# Fitting a minibinder to an HD family hydrolase

An arginine stands at the rim of this site, a positive charge beside a stretch of leucine, isoleucine and alanine side chains. It belongs to an HD family hydrolase from Cupriavidus necator, the target of a 63-residue minibinder. All structures here, and all verdicts on binding, come from computation rather than measurement.

Target, possibly a single domain: MPTRSGLRVNLAHPEPEQFDIRDIALGLARECRYANQLDFHYSVAQHSVIVARHIDPEFALDGLLHDASEAYIRDLPSPLKALLPDYKAVETRIEQAIGVRFGLSPDSDRRIHEQVKAVDRRVAAAERQDLLPPIANPVPLTEDPWHALDGIEPIPEAIVPGATRPRLPASSTCSPNTAIRMFSIQT

Starting binder: RPPTEDDLREFLAENLGDLATDPEPQAELFIYLVELYLNNRGIISDAEFRARIDAIIDEAAAR

Co-folded model of the target and the binder:
């Protein structure tokens, strides 16, 4: 698979050195959530940044990169992924190669995996509340992927496309630890 | 005086563009945060972090 950096990614046999952060970041920023069905641009990159803000700082990188494979293989709706086990297998191998590339925690670390999943669901609950139109045609509860978000407490931050983050500090004048504290939300 | 959180927010707003309309500022913020967390974990040095952040800011300023 060709990329903007000129690196070739082998989707069948991905290797860590094939992944460049510029390719990932741009791919996620151009990949719209909800199959691009919203009336505005709401990217996987923005979603990932919001997730990272609500995760413990020691795990925030895992949250920030949890959907990084979608820069290459797109943001597929969960009902479609469930019908495509080979797609899920490719997704898993790419996620593992990206994890090695950036020093992410192993998939076997249940604390990190569970926190990332829990925060991701709370962000999705806020996205449903703030971004999605009302349901026009009720579906059976077992077939509605968003029913699993019923009773999930949304993050306390309102989601506005492209808005409301602490921005990057000036070059060498702000320490990395100061910037992390300013970015992170601890509830 | 030392910079406050509001000073940093204002500086970033002036130098990284409008995140609401363009994918490039969103990608730049995403890269910045990856580099920041890599530095915090000790994977990249302070010098490497500063050089990479300066490159992001220079690219944003050239737009």
């Amino acid at each position: 698979m060709p990329t903007r950096s000129g690196l070739r990614v082998n989707l069948a046999h991905p290797e860590p050195e094939q992944f460049d952060i510029r390719d990932i970041a741009l791919g996620l920023a151009r990949e719209c959530r909800y199959a691009n069905q919203l009336d505005f641009h709401y990217s996987v990159a923005q979603h990932s940044v919001i997730v990272a803000r609500h995760i413990d700082p020691e795990f925030a990188l895992d949250g920030l990169l949890h959907d990084a494979s979608e820069a290459y293989i797109r943001d597929l709706p969960s009902p479609l992924k469930a019908l495509l086990p080979d797609y899920k297998a490719v997704e898993t191998r790419i996620e593992q190669a990206i994890g090695v590339r950036f020093g992410l925690s192993p998939d076997s670390d249940r604390r990190i995996h569970e926190q990332v999943k829990a925060v991701d669901r709370r962000v999705a609950a806020a996205e449903r509340q703030d971004l999605l139109p009302p349901i026009a045609n009720p579906v059976p509860l077992t077939e509605d992927p968003w029913h699993a978000l019923d009773g999930i407490e949304p993050i306390p931050e309102a989601i506005v496309p492209g808005a409301t983050r602490p921005r990057l500090p000036a070059s060498s004048t702000c320490s990395p630890n100061t910037a992390i504290r300013m970015f992170s939300i601890q509830t | 005086r030392p910079p406050t959180e509001d000073d940093l927010r204002e500086f970033l707003a002036e130098n990284l563009g409008d995140l609401a309309t363009d994918p490039e500022p969103q990608a730049e913020l995403f890269i910045y945060l990856v580099e920041l967390y890599l530095n915090n974990r000790g994977i990249i040095s302070d010098a490497e972090f500063r050089a990479r952040i300066d490159a992001i800011i220079d690219e944003a300023a050239a737009r």

That arginine is the target's Arg30, paired at the outset with the binder's Glu24. The binder's second helix lays Phe30, Val34 and Tyr37 across the hydrophobic stretch. Each mutant is built on, and compared with, the current lead, initially the starting binder. Replacements are always in the binder.

## The first helix and the rim

What happens with leucine in place of Ala20 and aspartate in place of Glu24?

Result: a predicted loss. Loop residue 20 now only grazes the target's Gly162, and the shorter acid gives up the salt bridge to Arg30. The binder shifts, and either replacement could be responsible.

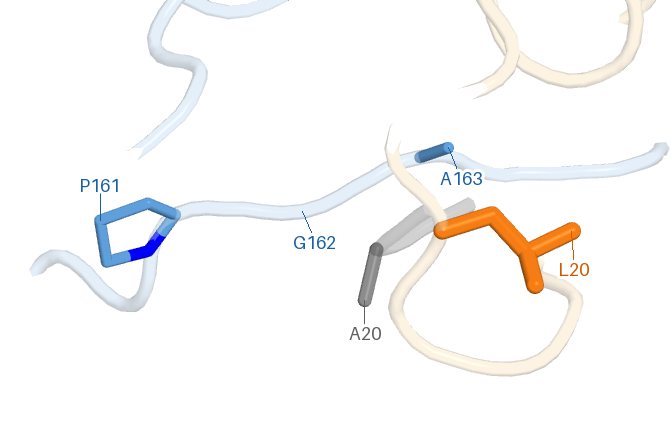
Leucine in place of Ala20 near target Pro161, Gly162 and Ala163, with the old side chain gray, the new one orange and the target blue. These views use one predicted model apiece and draw its polar contacts as dashes; the description keeps to bonds found in a majority of the models.

What about glycine in place of Leu16, in the first helix?

Result: a large predicted gain, making this the current lead. Neither residue holds a steady target contact, but the binder repositions: its Glu5 pairs with the target's Arg53, and its Ala20 backbone hydrogen-bonds to the target's Gln46. Glycine may act indirectly, letting the helices settle differently.

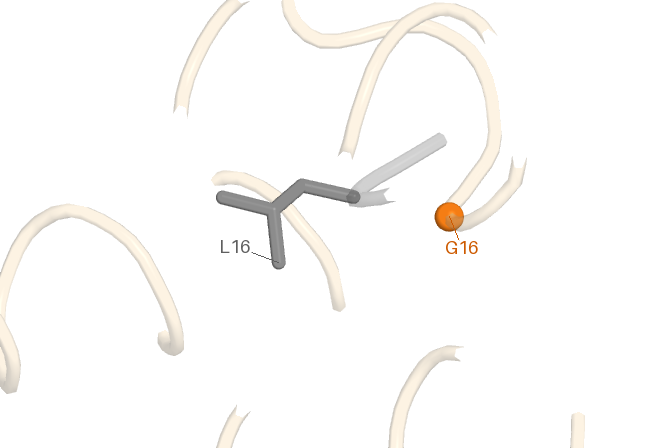
Glycine in place of Leu16, with the old binder overlaid on the new pose.

How does aspartate in place of Glu24 fare alone?

Result: the predicted loss is large. The Arg30 salt bridge survives, but the binder moves and both new polar links break. A shorter side chain may have to pull the helix along to reach its partner.

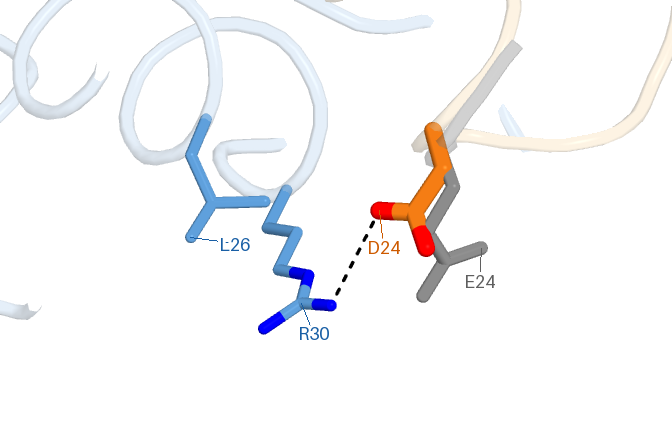
Aspartate in place of Glu24 beside target Leu26 and Arg30, old binder overlaid.

What comes of glutamine in place of Arg9, asparagine in place of Leu19, phenylalanine in place of Leu33 and glutamate in place of Arg41?

Result: a large predicted loss. Phe33 reaches more of the target, but residue 41 gives up backbone hydrogen bonds to the target's Glu58 and Gly103 and a salt bridge to its Asp62. Putting an acid in that acidic neighborhood is a plausible, though unisolated, cause.

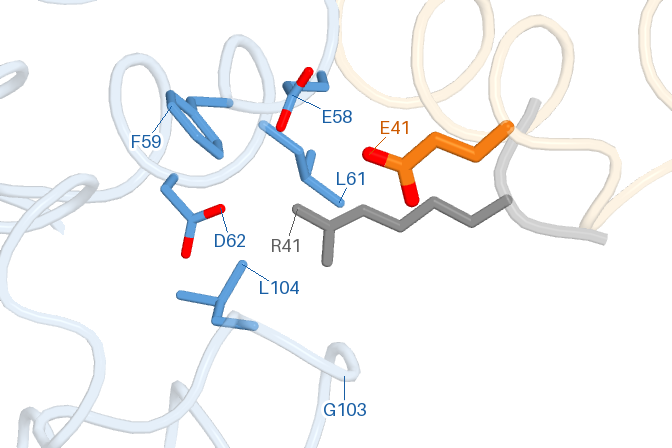
Glutamate in place of Arg41 near target Glu58, Leu61, Asp62 and Gly103.

And proline in place of Gly17?

Result: another large predicted loss. Neither residue has a lasting target contact, yet the binder shifts and loses its links to Arg53 and Gln46. Proline's rigid ring may distort the end of the first helix.

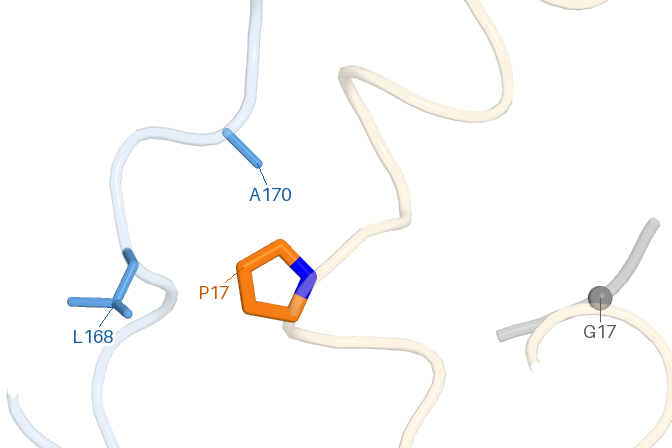
Proline in place of Gly17 near target Leu168 and Ala170, old binder overlaid.

What follows from lysine in place of Arg9 and methionine in place of Leu29?

Result: predicted binding suffers a large loss. Met29 finds the target's Arg165 and Pro166, while Lys9 makes no steady contact. The binder moves, again breaking the Arg53 and Gln46 links.

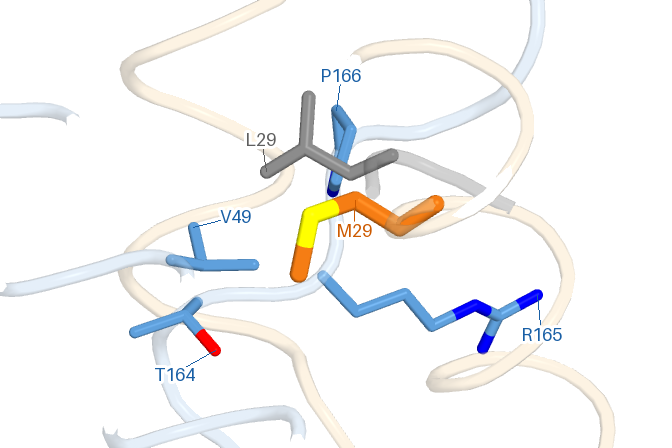
Methionine in place of Leu29 near target Val49, Arg165 and Pro166, old binder overlaid.

The binder's Arg9 lies near the like-charged Arg53 of the target. What does aspartate in place of Arg9 do?

Result: a large predicted loss. Aspartate forms no salt bridge, and the shifted binder loses the one from Glu5. Removing an apparent repulsion is no help here, perhaps because Arg9 supports this pose indirectly.

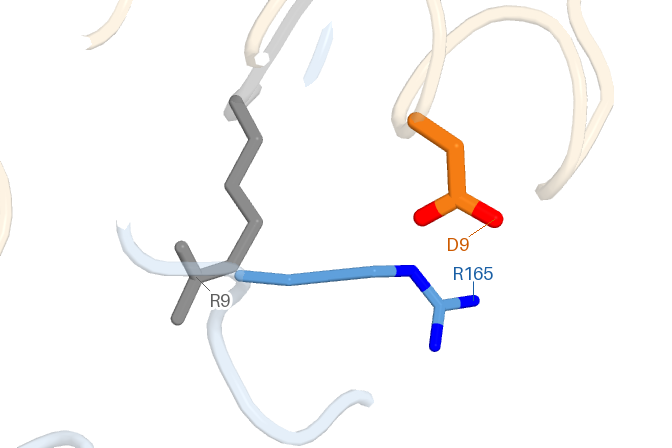
Aspartate in place of Arg9 near target Arg165, old binder overlaid.

## The second helix and its neighbors

How about methionine in place of Arg1, aspartate in place of Glu24, glutamine in place of Leu38 and valine in place of Ala47?

Result: a predicted gain, and the current lead takes all four. Gln38 still rests against the target's Leu61 and adds a hydrogen bond to its Phe102 backbone. Val47 brings the third helix against the target's Pro57, Asp24 keeps the Arg30 bridge, and Met1 has no steady partner.

No single replacement can claim the credit. Aspartate alone was costly, and the Glu5 and Ala20 links vanish here too, so their value evidently depends on context.

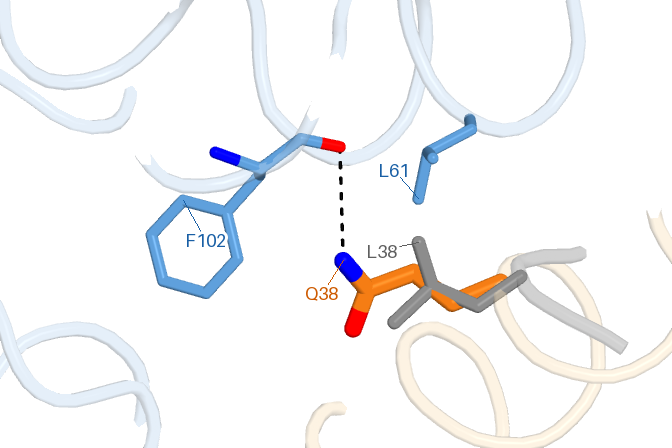
Glutamine in place of Leu38 beside target Leu61 and Phe102.

What about methionine in place of Ile44, in the loop after the second helix?

Result: essentially no predicted change, so the current lead stays. Neither hydrophobic side chain engages the target steadily.

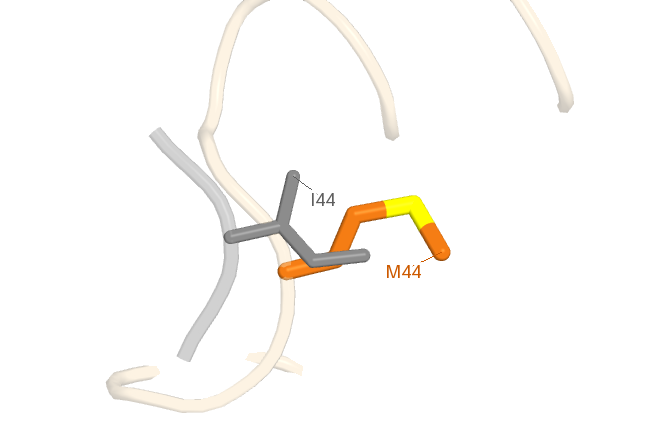
Methionine in place of Ile44, with no target residue close enough to draw.

What happens with phenylalanine in place of Ala27, tyrosine in place of Phe30, leucine in place of Val34 and proline in place of Glu35?

Result: a large predicted loss, with no reliable binding arrangement. Previously, Ala27 sat against the target's Ala25, and Phe30 and Val34 against its Ile21, Leu64 and Leu65. Enlarging all three could crowd the interface, while proline could kink the helix.

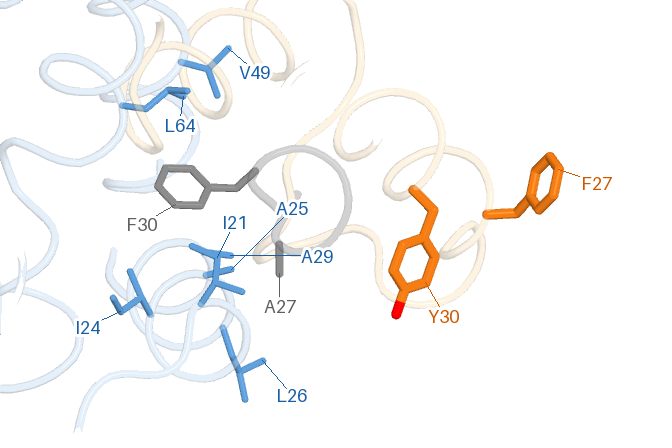
Tyrosine in place of Phe30 and phenylalanine in place of Ala27, overlaid on the earlier pose near target Ile21, Ala25 and Leu64.

And tyrosine in place of Phe30 by itself?

Result: the predicted loss is again large. The ring keeps its hydrophobic neighbors and even gains a hydrogen bond to the target's Leu64 backbone. But the binder shifts, and its Asp54 and Ile57 leave the target's Arg53. This nonpolar pocket may accommodate a hydroxyl only at the expense of fit elsewhere.

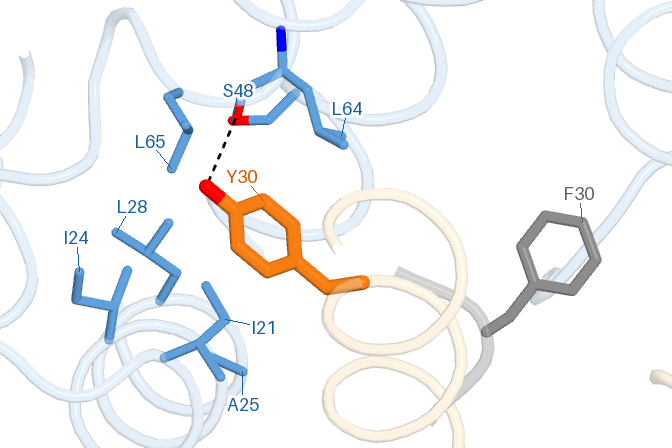
Tyrosine in place of Phe30 among target Ile21, Ala25, Leu28, Leu64 and Leu65, old binder overlaid.

What do alanine in place of Pro25 and methionine in place of Ile44 do together?

Result: a predicted gain, and both enter the current lead. Neither position contacts the target steadily, so contacts offer no explanation. Methionine alone was neutral, which points to Ala25 or the combination; alanine may suit the early second helix better.

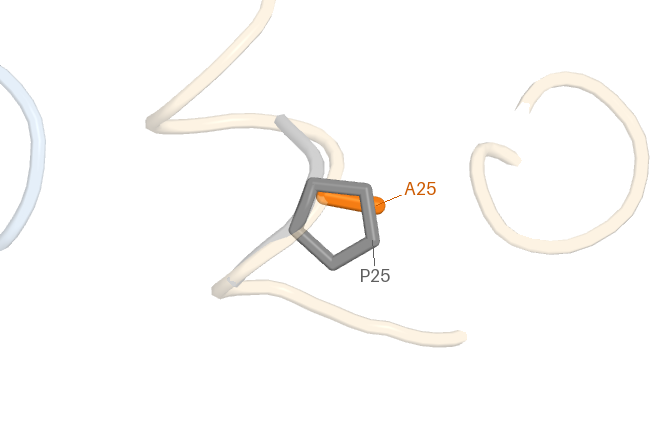
Alanine in place of Pro25, with no target residue close enough to draw.

What about isoleucine in place of Glu35?

Result: predicted binding holds level, and the mutant is set aside. Glutamate only brushes the target's Ile21, and isoleucine makes no lasting contact, suggesting a peripheral position.

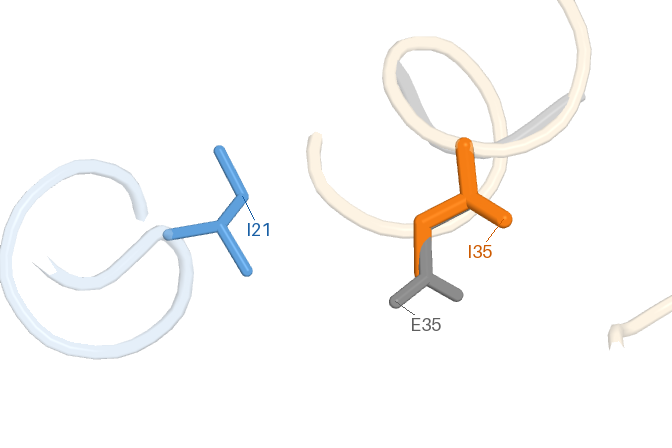
Isoleucine in place of Glu35 near target Ile21.

How does leucine in place of Tyr37 fare?

Result: a large predicted loss. Leucine still meets the target's Ala60 and Leu61 but misses Leu64, as does the binder's Leu33 now. The aromatic ring's reach seems to matter.

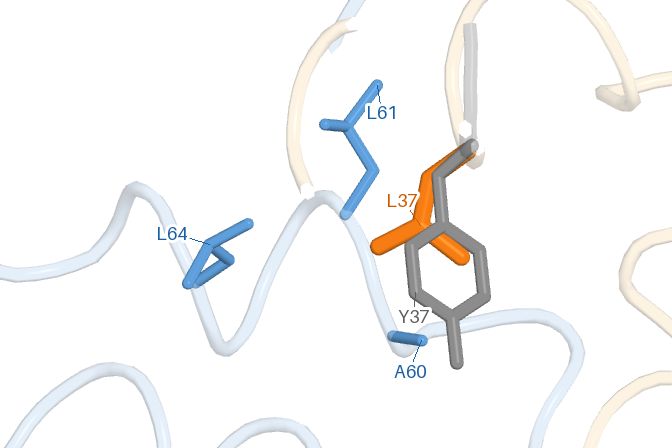
Leucine in place of Tyr37 beside target Ala60, Leu61 and Leu64.

## The charged edges and the third helix

What follows from glycine in place of Asp24?

Result: the mutant shows a large predicted loss. The salt bridge to the target's Arg30 disappears and the binder adopts a different pose. The acid probably anchors this end, though glycine may also loosen the helix.

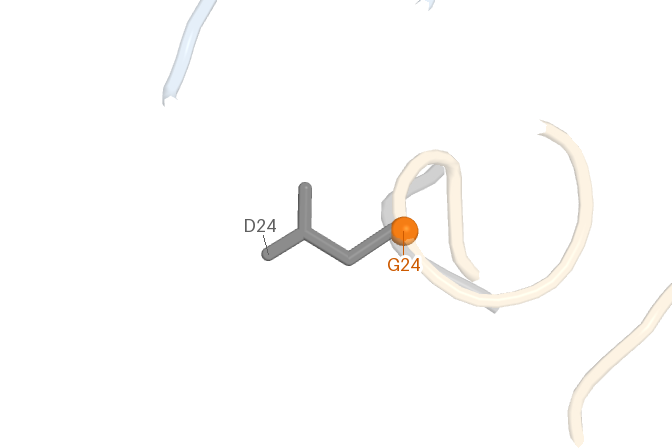
Glycine in place of Asp24, with the old binder overlaid on the new pose.

What about glutamate in place of both Asp46 and Arg50?

Result: a predicted loss. Asp46 had rested on the target's Pro57 and Glu58, while Arg50 hydrogen-bonded to the backbone of its Ala52, Arg53 and Ile55, which glutamate cannot mimic. The binder docks differently, with both new acids pairing with the target's Arg30, and Glu50 also with its Arg4.

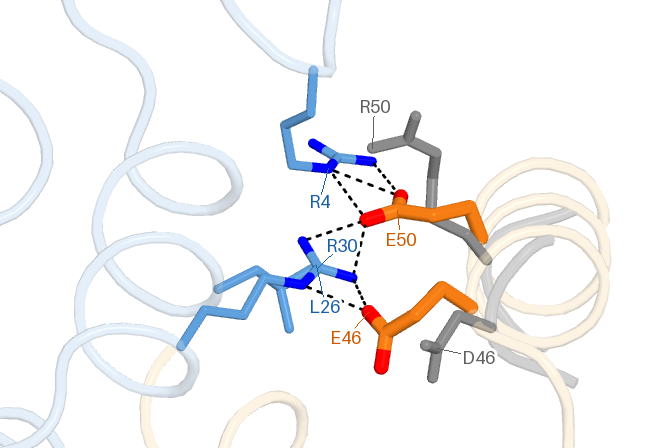
Glutamates in place of Asp46 and Arg50 near target Arg4, Leu26 and Arg30, old binder overlaid.

And isoleucine in place of Val34 with lysine in place of Arg50?

Result: no appreciable predicted change, leaving the current lead as it is. Ile34 keeps valine's hydrophobic partners. Lys50 still lies against the target's Arg53 and Pro57, though of the backbone hydrogen bonds only that to Arg53 remains.

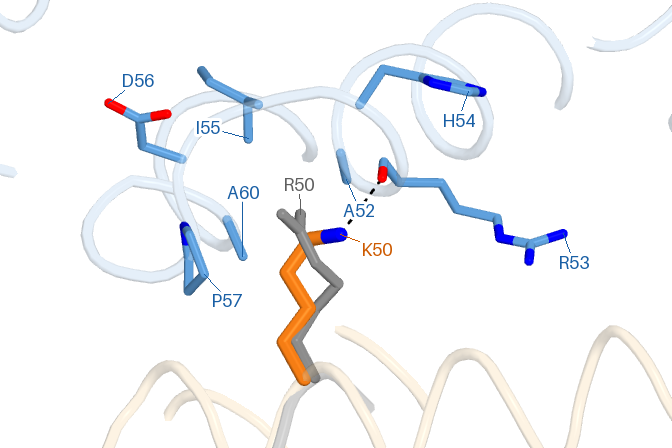
Lysine in place of Arg50 near target Ala52, Arg53, Ile55 and Pro57.

## The whole interface

The best design is the mutant that added Ala25 and Met44, retaining Met1, Gly16, Asp24, Gln38 and Val47. It shows a large predicted gain over the start, with a confidently modelled interface.

Final binder: MPPTEDDLREFLAENGGDLATDPDAQAELFIYLVELYQNNRGIMSDVEFRARIDAIIDEAAAR

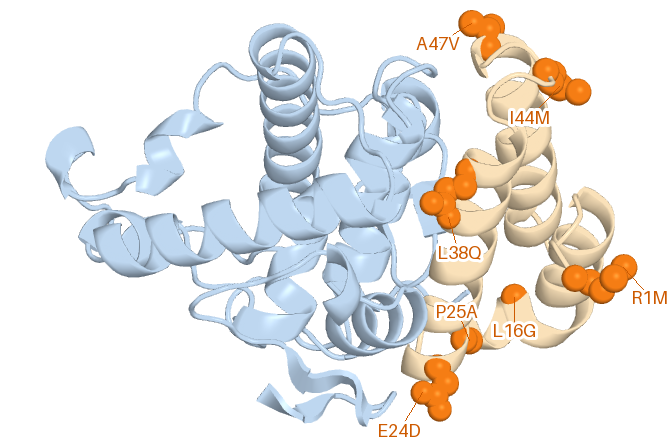
The final complex, target pale blue and binder pale orange, with side chains that differ from the start as orange spheres.

The predictions favor a hydrophobic core on the binder's second helix: phenylalanine at 30 among the target's Ile21, Ala25, Leu28, Leu64 and Leu65, valine or perhaps isoleucine at 34, and tyrosine at 37 reaching the target's Leu64.

Around it, they favor an acid at binder position 24 for the target's Arg30, and positive hydrogen-bond donors at 41 and 50 facing target backbone, though those two were changed only in combinations. The binder's Asp54 and Asp58 also pair with the target's Arg53 in the final model. Away from the contacts, glycine at 16 and probably alanine at 25 help.

The predictions argue against a hydroxyl at 30, leucine at 37, glycine at 24, proline at 17, aspartate at 9 and, less certainly, acids at 41 or 50. A new hydrogen bond or salt bridge can still accompany a predicted loss when the rest of the binder moves out of place.